# Recognition of a YdhG-like protein by a nanobody

The target is a YdhG-like domain-containing protein.

Target sequence: MKSTALIPSEYIAQLPEDRKAPIQKLRQTILERLDPKFQECINYGMLGYVVPFTIYPDGYHCNPKLPLPFMNLASQKNFIAVYHLGMYAKKEILDWFVAEYPKHCKTKLDMGKSCIRFKKMEDIPYELIGQLATKLSVDEWIAIYESQIKKEK

Starting nanobody, numbered sequentially along its chain: QVQLVESGGGLVQAGGSLRLSCAASGSIAGMSEVGWYRQAPGKQREVVATSNIIKTTKYADSVKGRFTISRDNDKNTVDLQMNNLKPEDTADYYCRAERTYLPDPGYNYWGQGTQVTVSS

A model of the two together, with the target as the first chain:
């Protein structure tokens, strides 16, 4: 869903009823596990988890007026999307996630260009997503971002 | 910048086989999609086969069952095994890799191409 919400509670309040509980549980899971130096916000019309400007003043190379993103969480028309840029930037995280997924879910892993997609609300592997959220600290993410993503251009 | 170099093209008789290889200068493990495309003279470039980040494959109907794409994230290669080749498979074949960063429009990397000619 493309949202005009300014804060996470507004984003969740606007969701279809069947999406509110799964998104709130995913949000809570991420917040409990994520390095506390990441900041929750609304970013790109979604729930976002970013490196604040107080830690990384350069911001995101694509738009330096926006903070460096790390994770996003969104309710889309046909699925819930979980974005994790570290998984796309670090092969070890991707390989770990792919190997762990069938231990938590009977469904096939479904990934879009930059996100994990969950089409059925009863099939969301909350514990696995929580483990994914732990995979990089803010400092580790900045190092990977600068060495691999910022310089790739 | 990732550079893609194709190899393995050539002249082959109908019914024959070729293996195309695409070597990347950097990691492809994080590429949202890699694949092979082809362009025959006077025609639009078309998708032949793709492999997404978790190696889910898709094939054009015209090559399904005959072609196999292989993505090796350790060796940073994308190979296309082409069996039972037909004259209509004659084309320039291009390796492509796409990296999409949220919310960037993504980066597309293309090889220079390798020629495949299938004689009747």
């Amino acid at each position: 869903m493309k949202s005009t919400a300014l804060i996470p509670s507004e984003y969740i309040a606007q969701l279809p009823e069947d999406r509110k509980a799964p998104i709130q549980k995913l949000r809570q899971t991420i917040l409990e596990r994520l390095d506390p130096k990441f900041q929750e916000c609304i970013n790109y019309g979604m729930l976002g988890y970013v490196v604040p400007f107080t830690i990384y003043p350069d911001g995101y190379h694509c738009n330096p007026k926006l903070p460096l993103p790390f994770m996003n969480l969104a309710s889309q028309k046909n699925f819930i999307a979980v974005y994790h840029l570290g998984m796309y930037a670090k092969k070890e995280i991707l390989d770990w996630f792919v190997a762990e997924y069938p231990k938590h879910c009977k469904t096939k892993l479904d990934m879009g260009k930059s996100c994990i997609r969950f089409k059925k609300m009863e099939d969301i592997p909350y514990e696995l997503i929580g483990q994914l959220a732990t995979k990089l600290s803010v400092d580790e993410w900045i190092a990977i971002y600068e060495s691999q993503i910022k310089k790739e251009k | 910048q990732v550079q893609l170099v194709e190899s393995g093209g050539g002249l082959v008789q109908a019914g024959g086989s070729l293996r195309l290889s695409c070597a990347a200068s950097g990691s492809i493990a994080g590429m949202s999609e890699v694949g092979w495309y082809r362009q025959a003279p006077g025609k639009q470039r078309e998708v032949v086969a793709t492999s997404n980040i978790i190696k889910t494959t898709k094939y054009a109907d015209s090559v399904k069952g005959r072609f196999t794409i292989s993505r090796d994230n350790d060796k940073n290669t994308v190979d296309l095994q082409m069996n039972n080749l037909k004259p209509e498979d004659t084309a320039d074949y291009y390796c492509r890799a796409e990296r999409t960063y949220l919310p960037d429009p993504g980066y597309n990397y293309w090889g220079q191409g390798t020629q495949v000619t299938v004689s009747s």

Nothing here is measured in a laboratory: structures and outcomes alike are computed predictions.

## Trial 1. G30V and I54F

With G30V and I54F, predicted binding moves sharply downward. Binder G30 in CDR1 only grazes target Y88, while I54 in CDR2 rests against target L109 and M111. Both edits add bulk and may crowd this surface, but the variant cannot be placed reliably. The starting nanobody remains the parent sequence.

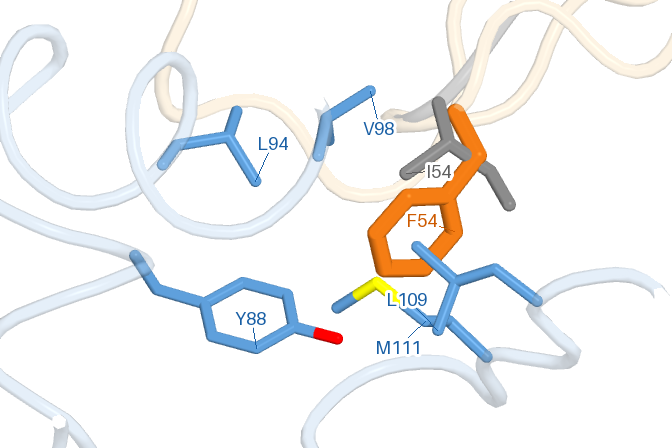
I54F laid onto the parent pose near target L109 and M111, with the old side chain gray, the new one orange and target residues blue. Here and below, any dashes link polar atoms that lie close in one sampled model; a bond that most other predictions lack is treated as absent in the text.

## Trial 2. D104M and Y109F

The complex bearing D104M and Y109F is predicted to be about as tight as that of the parent sequence. In CDR3, methionine keeps the aspartate's contact with target C62 and adds Y60. Phenylalanine, lacking a hydroxyl, gives up a hydrogen bond and packing with target E152, and binder L102 leaves target M46. Gain and losses may cancel, and neither edit is kept.

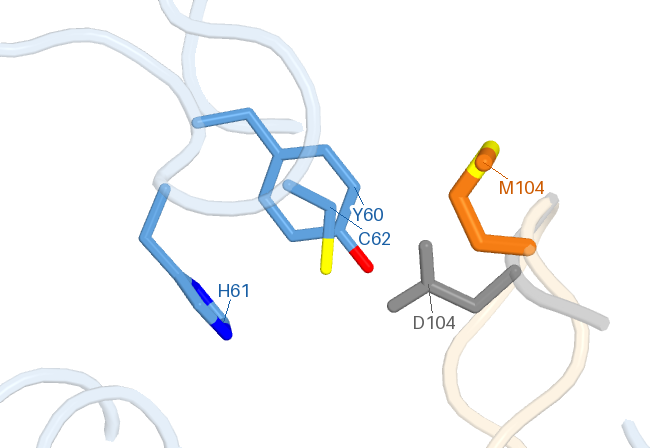
D104M beside target Y60, H61 and C62.

## Trial 3. I54Y and Y101F

Following I54Y and Y101F, the target is expected to be bound far worse than by the parent sequence. Binder Y101 touches target I149 and hydrogen-bonds to E152, which a phenylalanine side chain cannot do. Tyrosine at binder position 54 may also be too large. No dependable pose distinguishes these explanations, and both edits are dropped.

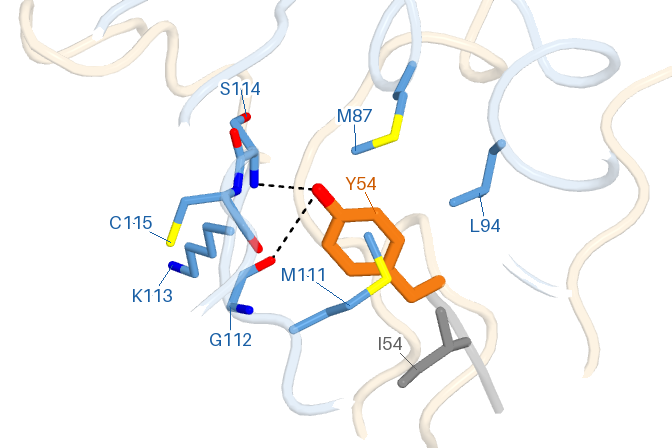
I54Y with target M87, L94 and M111.

## Trial 4. R99L and L102I

For R99L and L102I, the direction of predicted binding is downward. Leucine removes the charge behind binder R99's salt bridge to target E152. Isoleucine shifts the branching of a side chain that lies against target M46, N72 and Y83. The new contacts are uncertain, and the parent sequence stands.

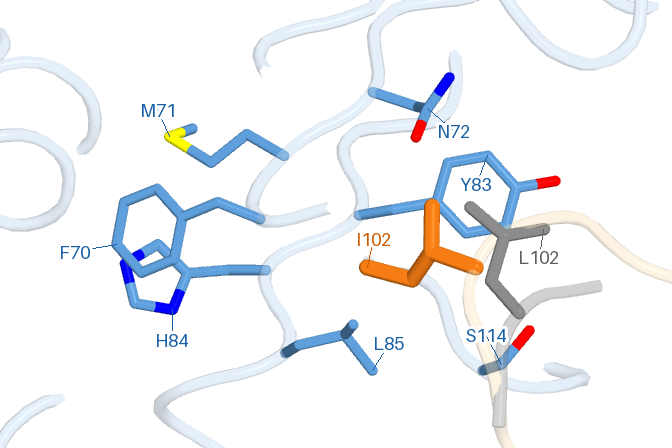
L102I among target N72, Y83, L85 and S114.

## Trial 5. E98G and P103D

The complex formed with E98G and P103D is modelled as far looser. Glycine cannot replace binder E98's salt bridge to target K113, and aspartate puts a charge where proline meets target Y44. Both edits could also make CDR3 more flexible. No trustworthy pose emerges, and neither is retained.

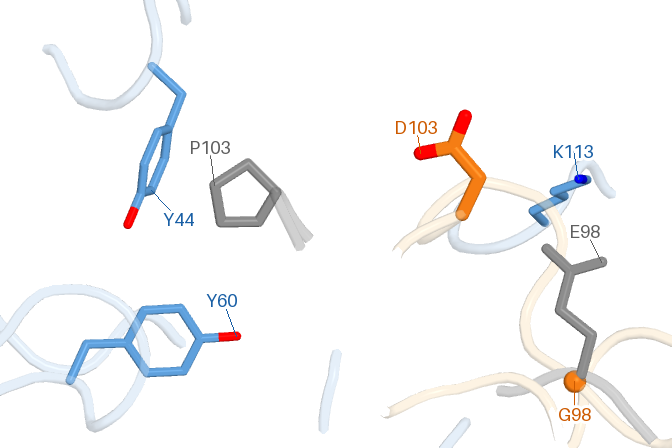
P103D and E98G laid onto the parent pose, with target Y44, Y60 and K113.

## Trial 6. Y101H and L102E

After Y101H and L102E, the target is predicted to be held less well. Histidine shortens the side chain that reaches target I149 and E152, while glutamate brings charge to the largely nonpolar patch around target M46 and Y83. Burying that charge is plausibly costly, though the variant's placement is unresolved. Both edits are discarded.

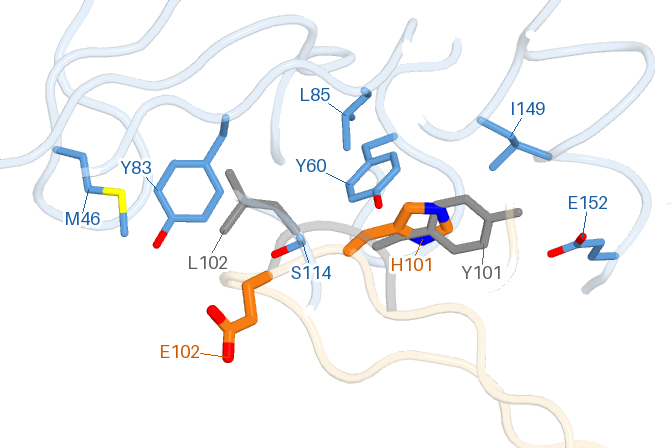
L102E and Y101H with target M46, Y83, I149 and E152.

## Trial 7. L102F and P103L

With L102F and P103L, predicted binding moves upward. Binder F102 retains target M46, N72 and Y83 and adds Y44, P69 and L85, while the backbone hydrogen bond switches from target Y60 to S114. Binder L103 extends beyond target Y44 to M46 and Y83, and binder Y101 gains target A89. Broader hydrophobic burial is a likely cause, although neither edit is isolated. Both enter the parent sequence.

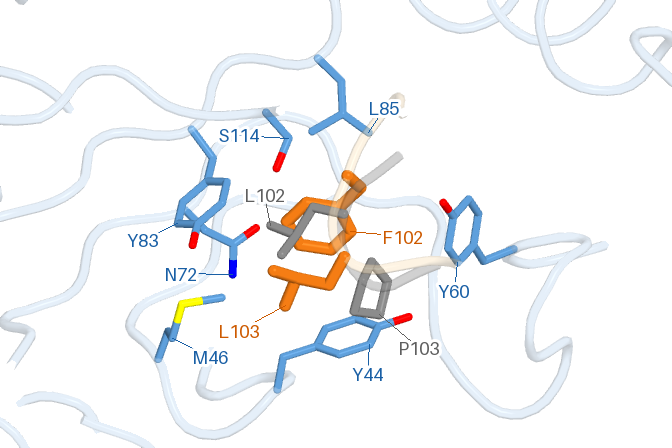
L102F and P103L with target Y44, M46, N72, Y83 and L85.

## Trial 8. I53Y and R99E

The binder bearing I53Y and R99E is expected to form a much looser complex than the new parent sequence. Binder I53 sits against target Y88, L94 and M111, where tyrosine may not fit. Glutamate at binder position 99 would face the like charge of target E152. The variant has no reliable pose and is set aside.

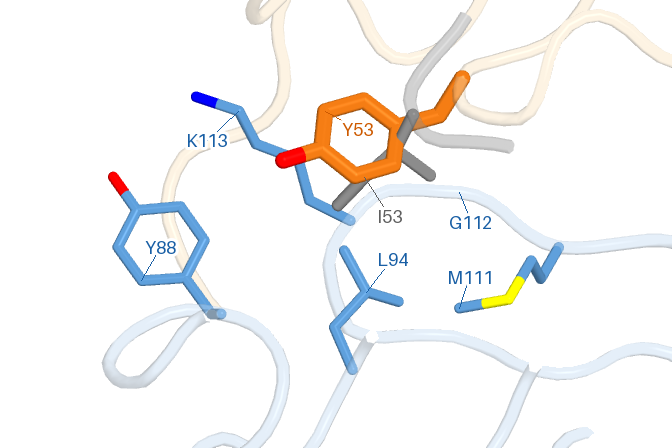
I53Y with target Y88, L94 and M111.

## Trial 9. I54Y and R99N

Following I54Y and R99N, far weaker binding is predicted. A ring replaces the isoleucine beside target L109 and M111, and neutral asparagine cannot form a salt bridge with target E152. Either could be responsible, since the new contacts are undetermined. The parent sequence is unchanged.

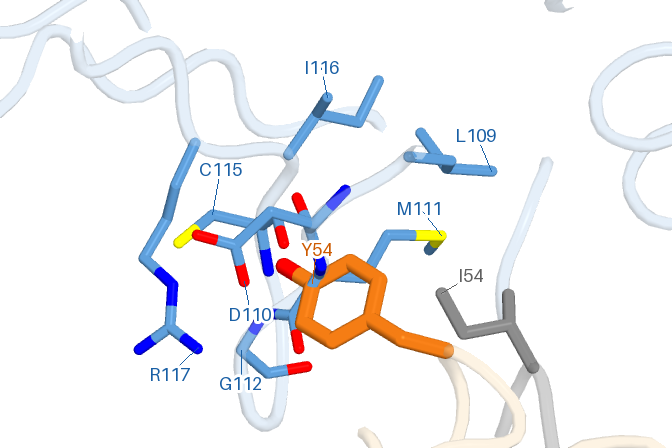
I54Y laid onto the parent pose near target L109, D110 and M111.

## Trial 10. A29L and S32D

A29L and S32D send predicted binding downward. In CDR1, leucine spreads from target K91 to A89 and K90, and aspartate exchanges packing against target K113 for hydrogen bonds to the backbone of K113 and S114. Other contacts appear too, but binder T100, Y101 and F102 lose target K113, A89 and M46, respectively. The CDR1 gains may come at the expense of CDR3's fit. Neither edit is kept.

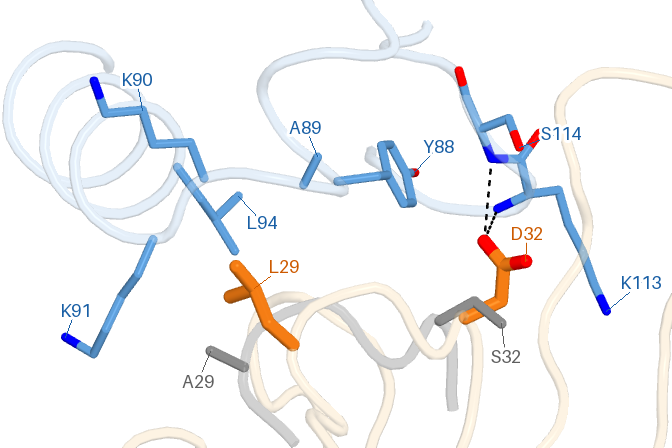
A29L and S32D with target A89, K90, K91, K113 and S114.

## Trial 11. R99H and L103Q

The complex carrying R99H and L103Q is predicted to be far looser. Histidine, shorter than arginine and mostly neutral, is probably a poorer partner for target E152. Glutamine puts a polar amide where leucine covers target Y44, M46 and Y83. No firm pose supports either inference, and both edits are dropped.

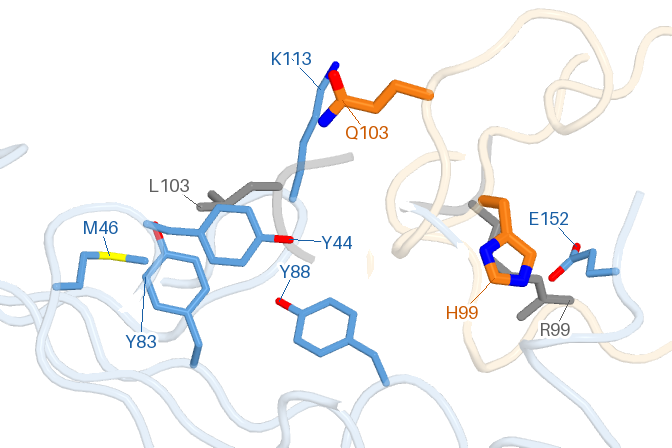
L103Q and R99H laid onto the parent pose, with target Y44, M46, Y83 and E152.

## Trial 12. E98L and R99P

After E98L and R99P, the target is expected to be bound much worse. These edits remove the neighboring charges that pair with target K113 and E152, and proline may also distort CDR3. The variant cannot be positioned with confidence, and the parent sequence stays.

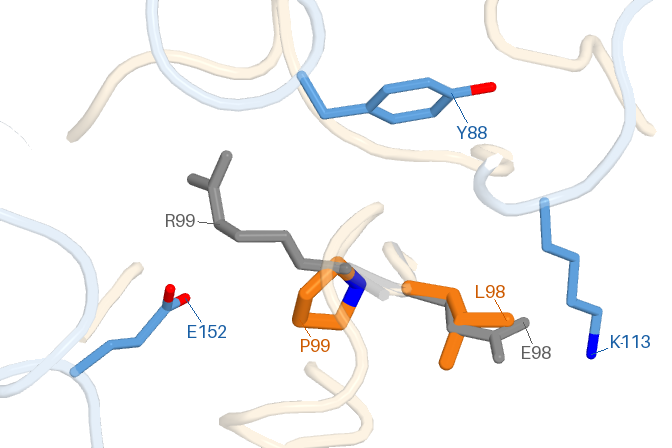
R99P and E98L laid onto the parent pose, with target Y88, K113 and E152.

## Trial 13. N52K and Y107W

For N52K and Y107W, predicted binding falls steeply. Binder N52 only brushes target M111, whereas binder Y107 lies along target E152 and K153. An added charge in CDR2 or a larger ring in CDR3 might interfere, but without a credible pose the cause stays open. Neither edit is retained.

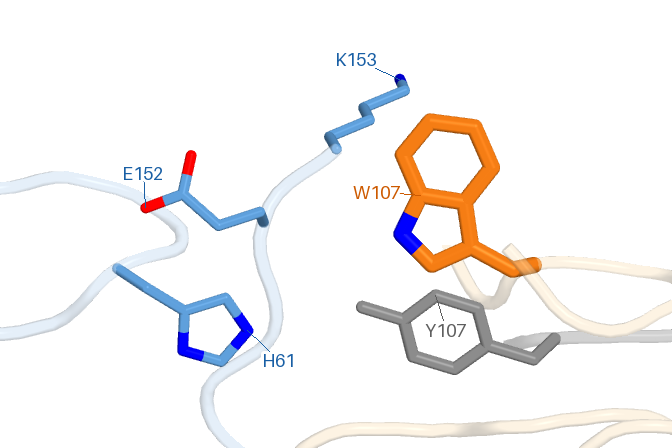
Y107W with target H61, E152 and K153.

## Trial 14. N52F and Y107R

The complex formed with N52F and Y107R is computed to be far looser. Binder F52 makes no lasting target contact. Binder R107 still touches target K153 and hydrogen-bonds to the backbone of E152, while binder Y101 loses target A89. These modest changes do not explain so large a decline. The parent sequence stands.

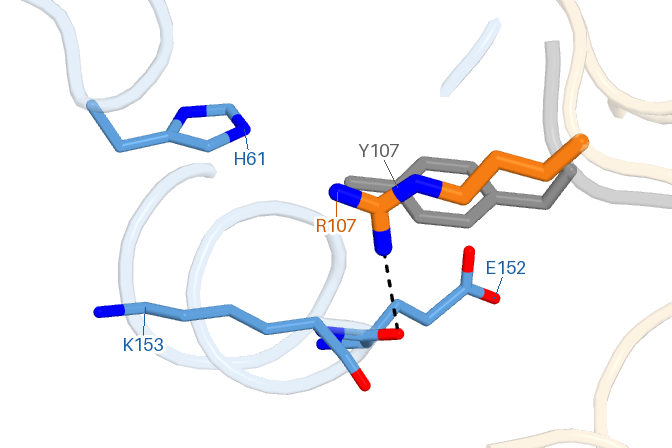
Y107R with target H61, E152 and K153.

## Trial 15. I53V and Y107I

Following I53V and Y107I, the target is predicted to be bound better than by the parent sequence. Valine, one carbon smaller than isoleucine, preserves the contacts with target Y88, L94 and M111. Binder I107 keeps target E152 and releases K153. Smaller side chains may settle more easily, but the contacts alone do not account for the gain. Both edits are carried forward.

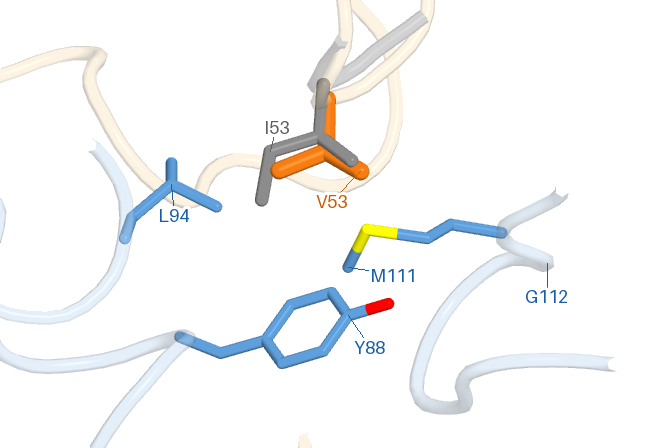
I53V with target Y88, L94, M111 and G112.

## Trial 16. T57A and F102L

With T57A and F102L, predicted binding rises. Binder position 57 in CDR2 has no consistent target contact before or after. The restored L102 keeps all of phenylalanine's partners except target M46. Binder Y101 gains target L85 and Y88 but loses its hydrogen bond to E152, binder D104 gains a hydrogen bond to target Y44, and binder L103 leaves target Y83. CDR3 appears to reseat itself, though neither edit can be credited alone. Both join the parent sequence.

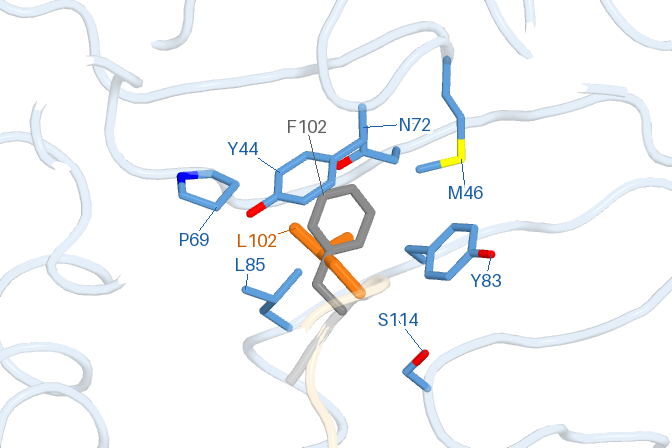
F102L among target Y44, M46, P69, N72, Y83 and L85.

## Trial 17. I54W and R99Y

The binder bearing I54W and R99Y is predicted to form a far looser complex. Tryptophan may overfill the space beside target L109 and M111, and tyrosine lacks the charge that pairs with target E152. The resulting pose is uncertain, and both edits are discarded.

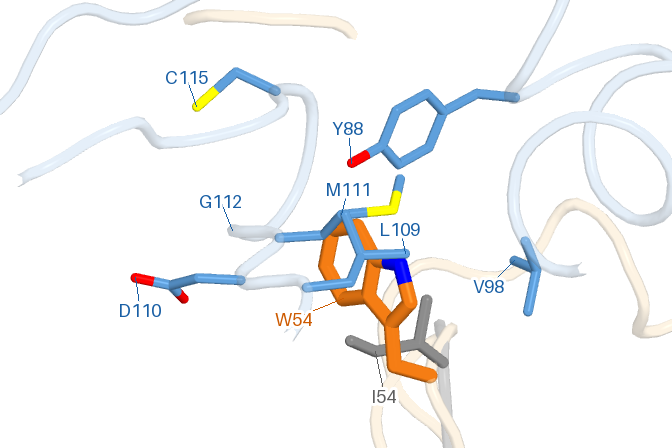
I54W laid onto the parent pose near target V98, L109 and M111.

## Trial 18. I54S and D104S

After I54S and D104S, much weaker binding is expected. Binder S54 still meets target L109 and M111, but offers less nonpolar surface. Binder D104 hydrogen-bonds to target Y44 and Y60 and contacts C62, whereas serine only skims Y60 and C62. Binder E98 and L103 also lose packing against target K113 and M46, respectively. Poorer burial and lost hydrogen bonds may both contribute, and neither edit is kept.

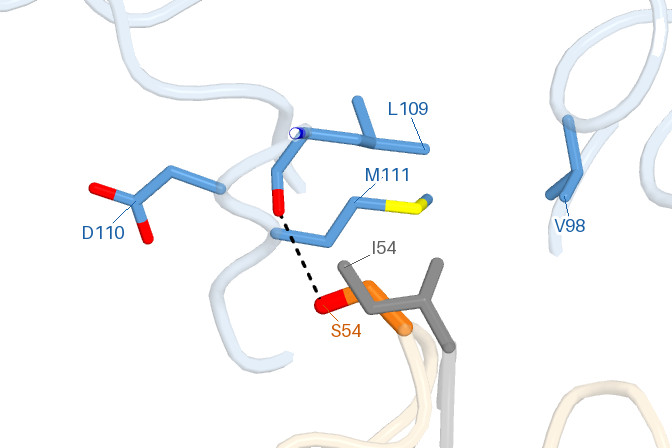
I54S with target V98, L109, D110 and M111.

## What the predictions favor

The best design comes from trial 16 and is predicted to bind far better than the starting nanobody, with a confidently modelled interface. It carries I53V, T57A, P103L and Y107I.

Final sequence: QVQLVESGGGLVQAGGSLRLSCAASGSIAGMSEVGWYRQAPGKQREVVATSNVIKTAKYADSVKGRFTISRDNDKNTVDLQMNNLKPEDTADYYCRAERTYLLDPGINYWGQGTQVTVSS

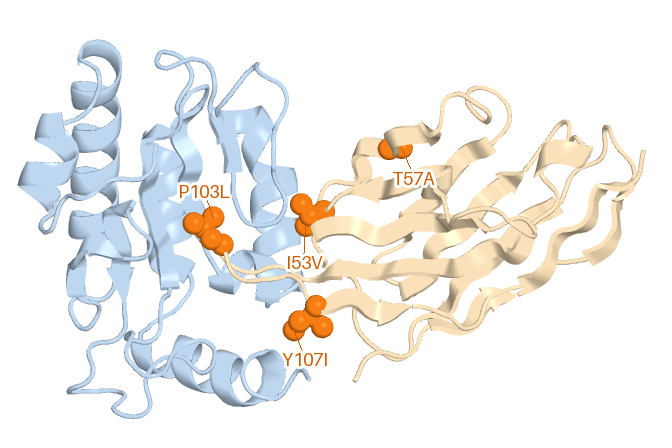
The final complex, with the target pale blue, the binder pale orange and side chains that differ from the start as orange spheres.

The predictions favor a hydrophobic center in CDR3. Binder Y101 lies against target L85, Y88, A89 and I149, while leucine or phenylalanine at binder position 102 and leucine at 103 cover the patch around target Y44, M46 and Y83. Polar contacts surround this center: binder E98, R99 and framework D74 pair with target K113, E152 and K91, respectively, and binder D104 hydrogen-bonds to target Y44 and Y60. Compact aliphatic side chains appear to suit binder positions 53 and 54, beside target M111, and position 107, beside target E152.

Because every trial pairs two edits, preferences at single positions remain inferences. On that basis, the predictions argue against replacing binder R99, removing the charge at 98, placing aromatic rings at 53 or 54, using serine at 54, enlarging 52, or putting polar or charged side chains at 102 and 103.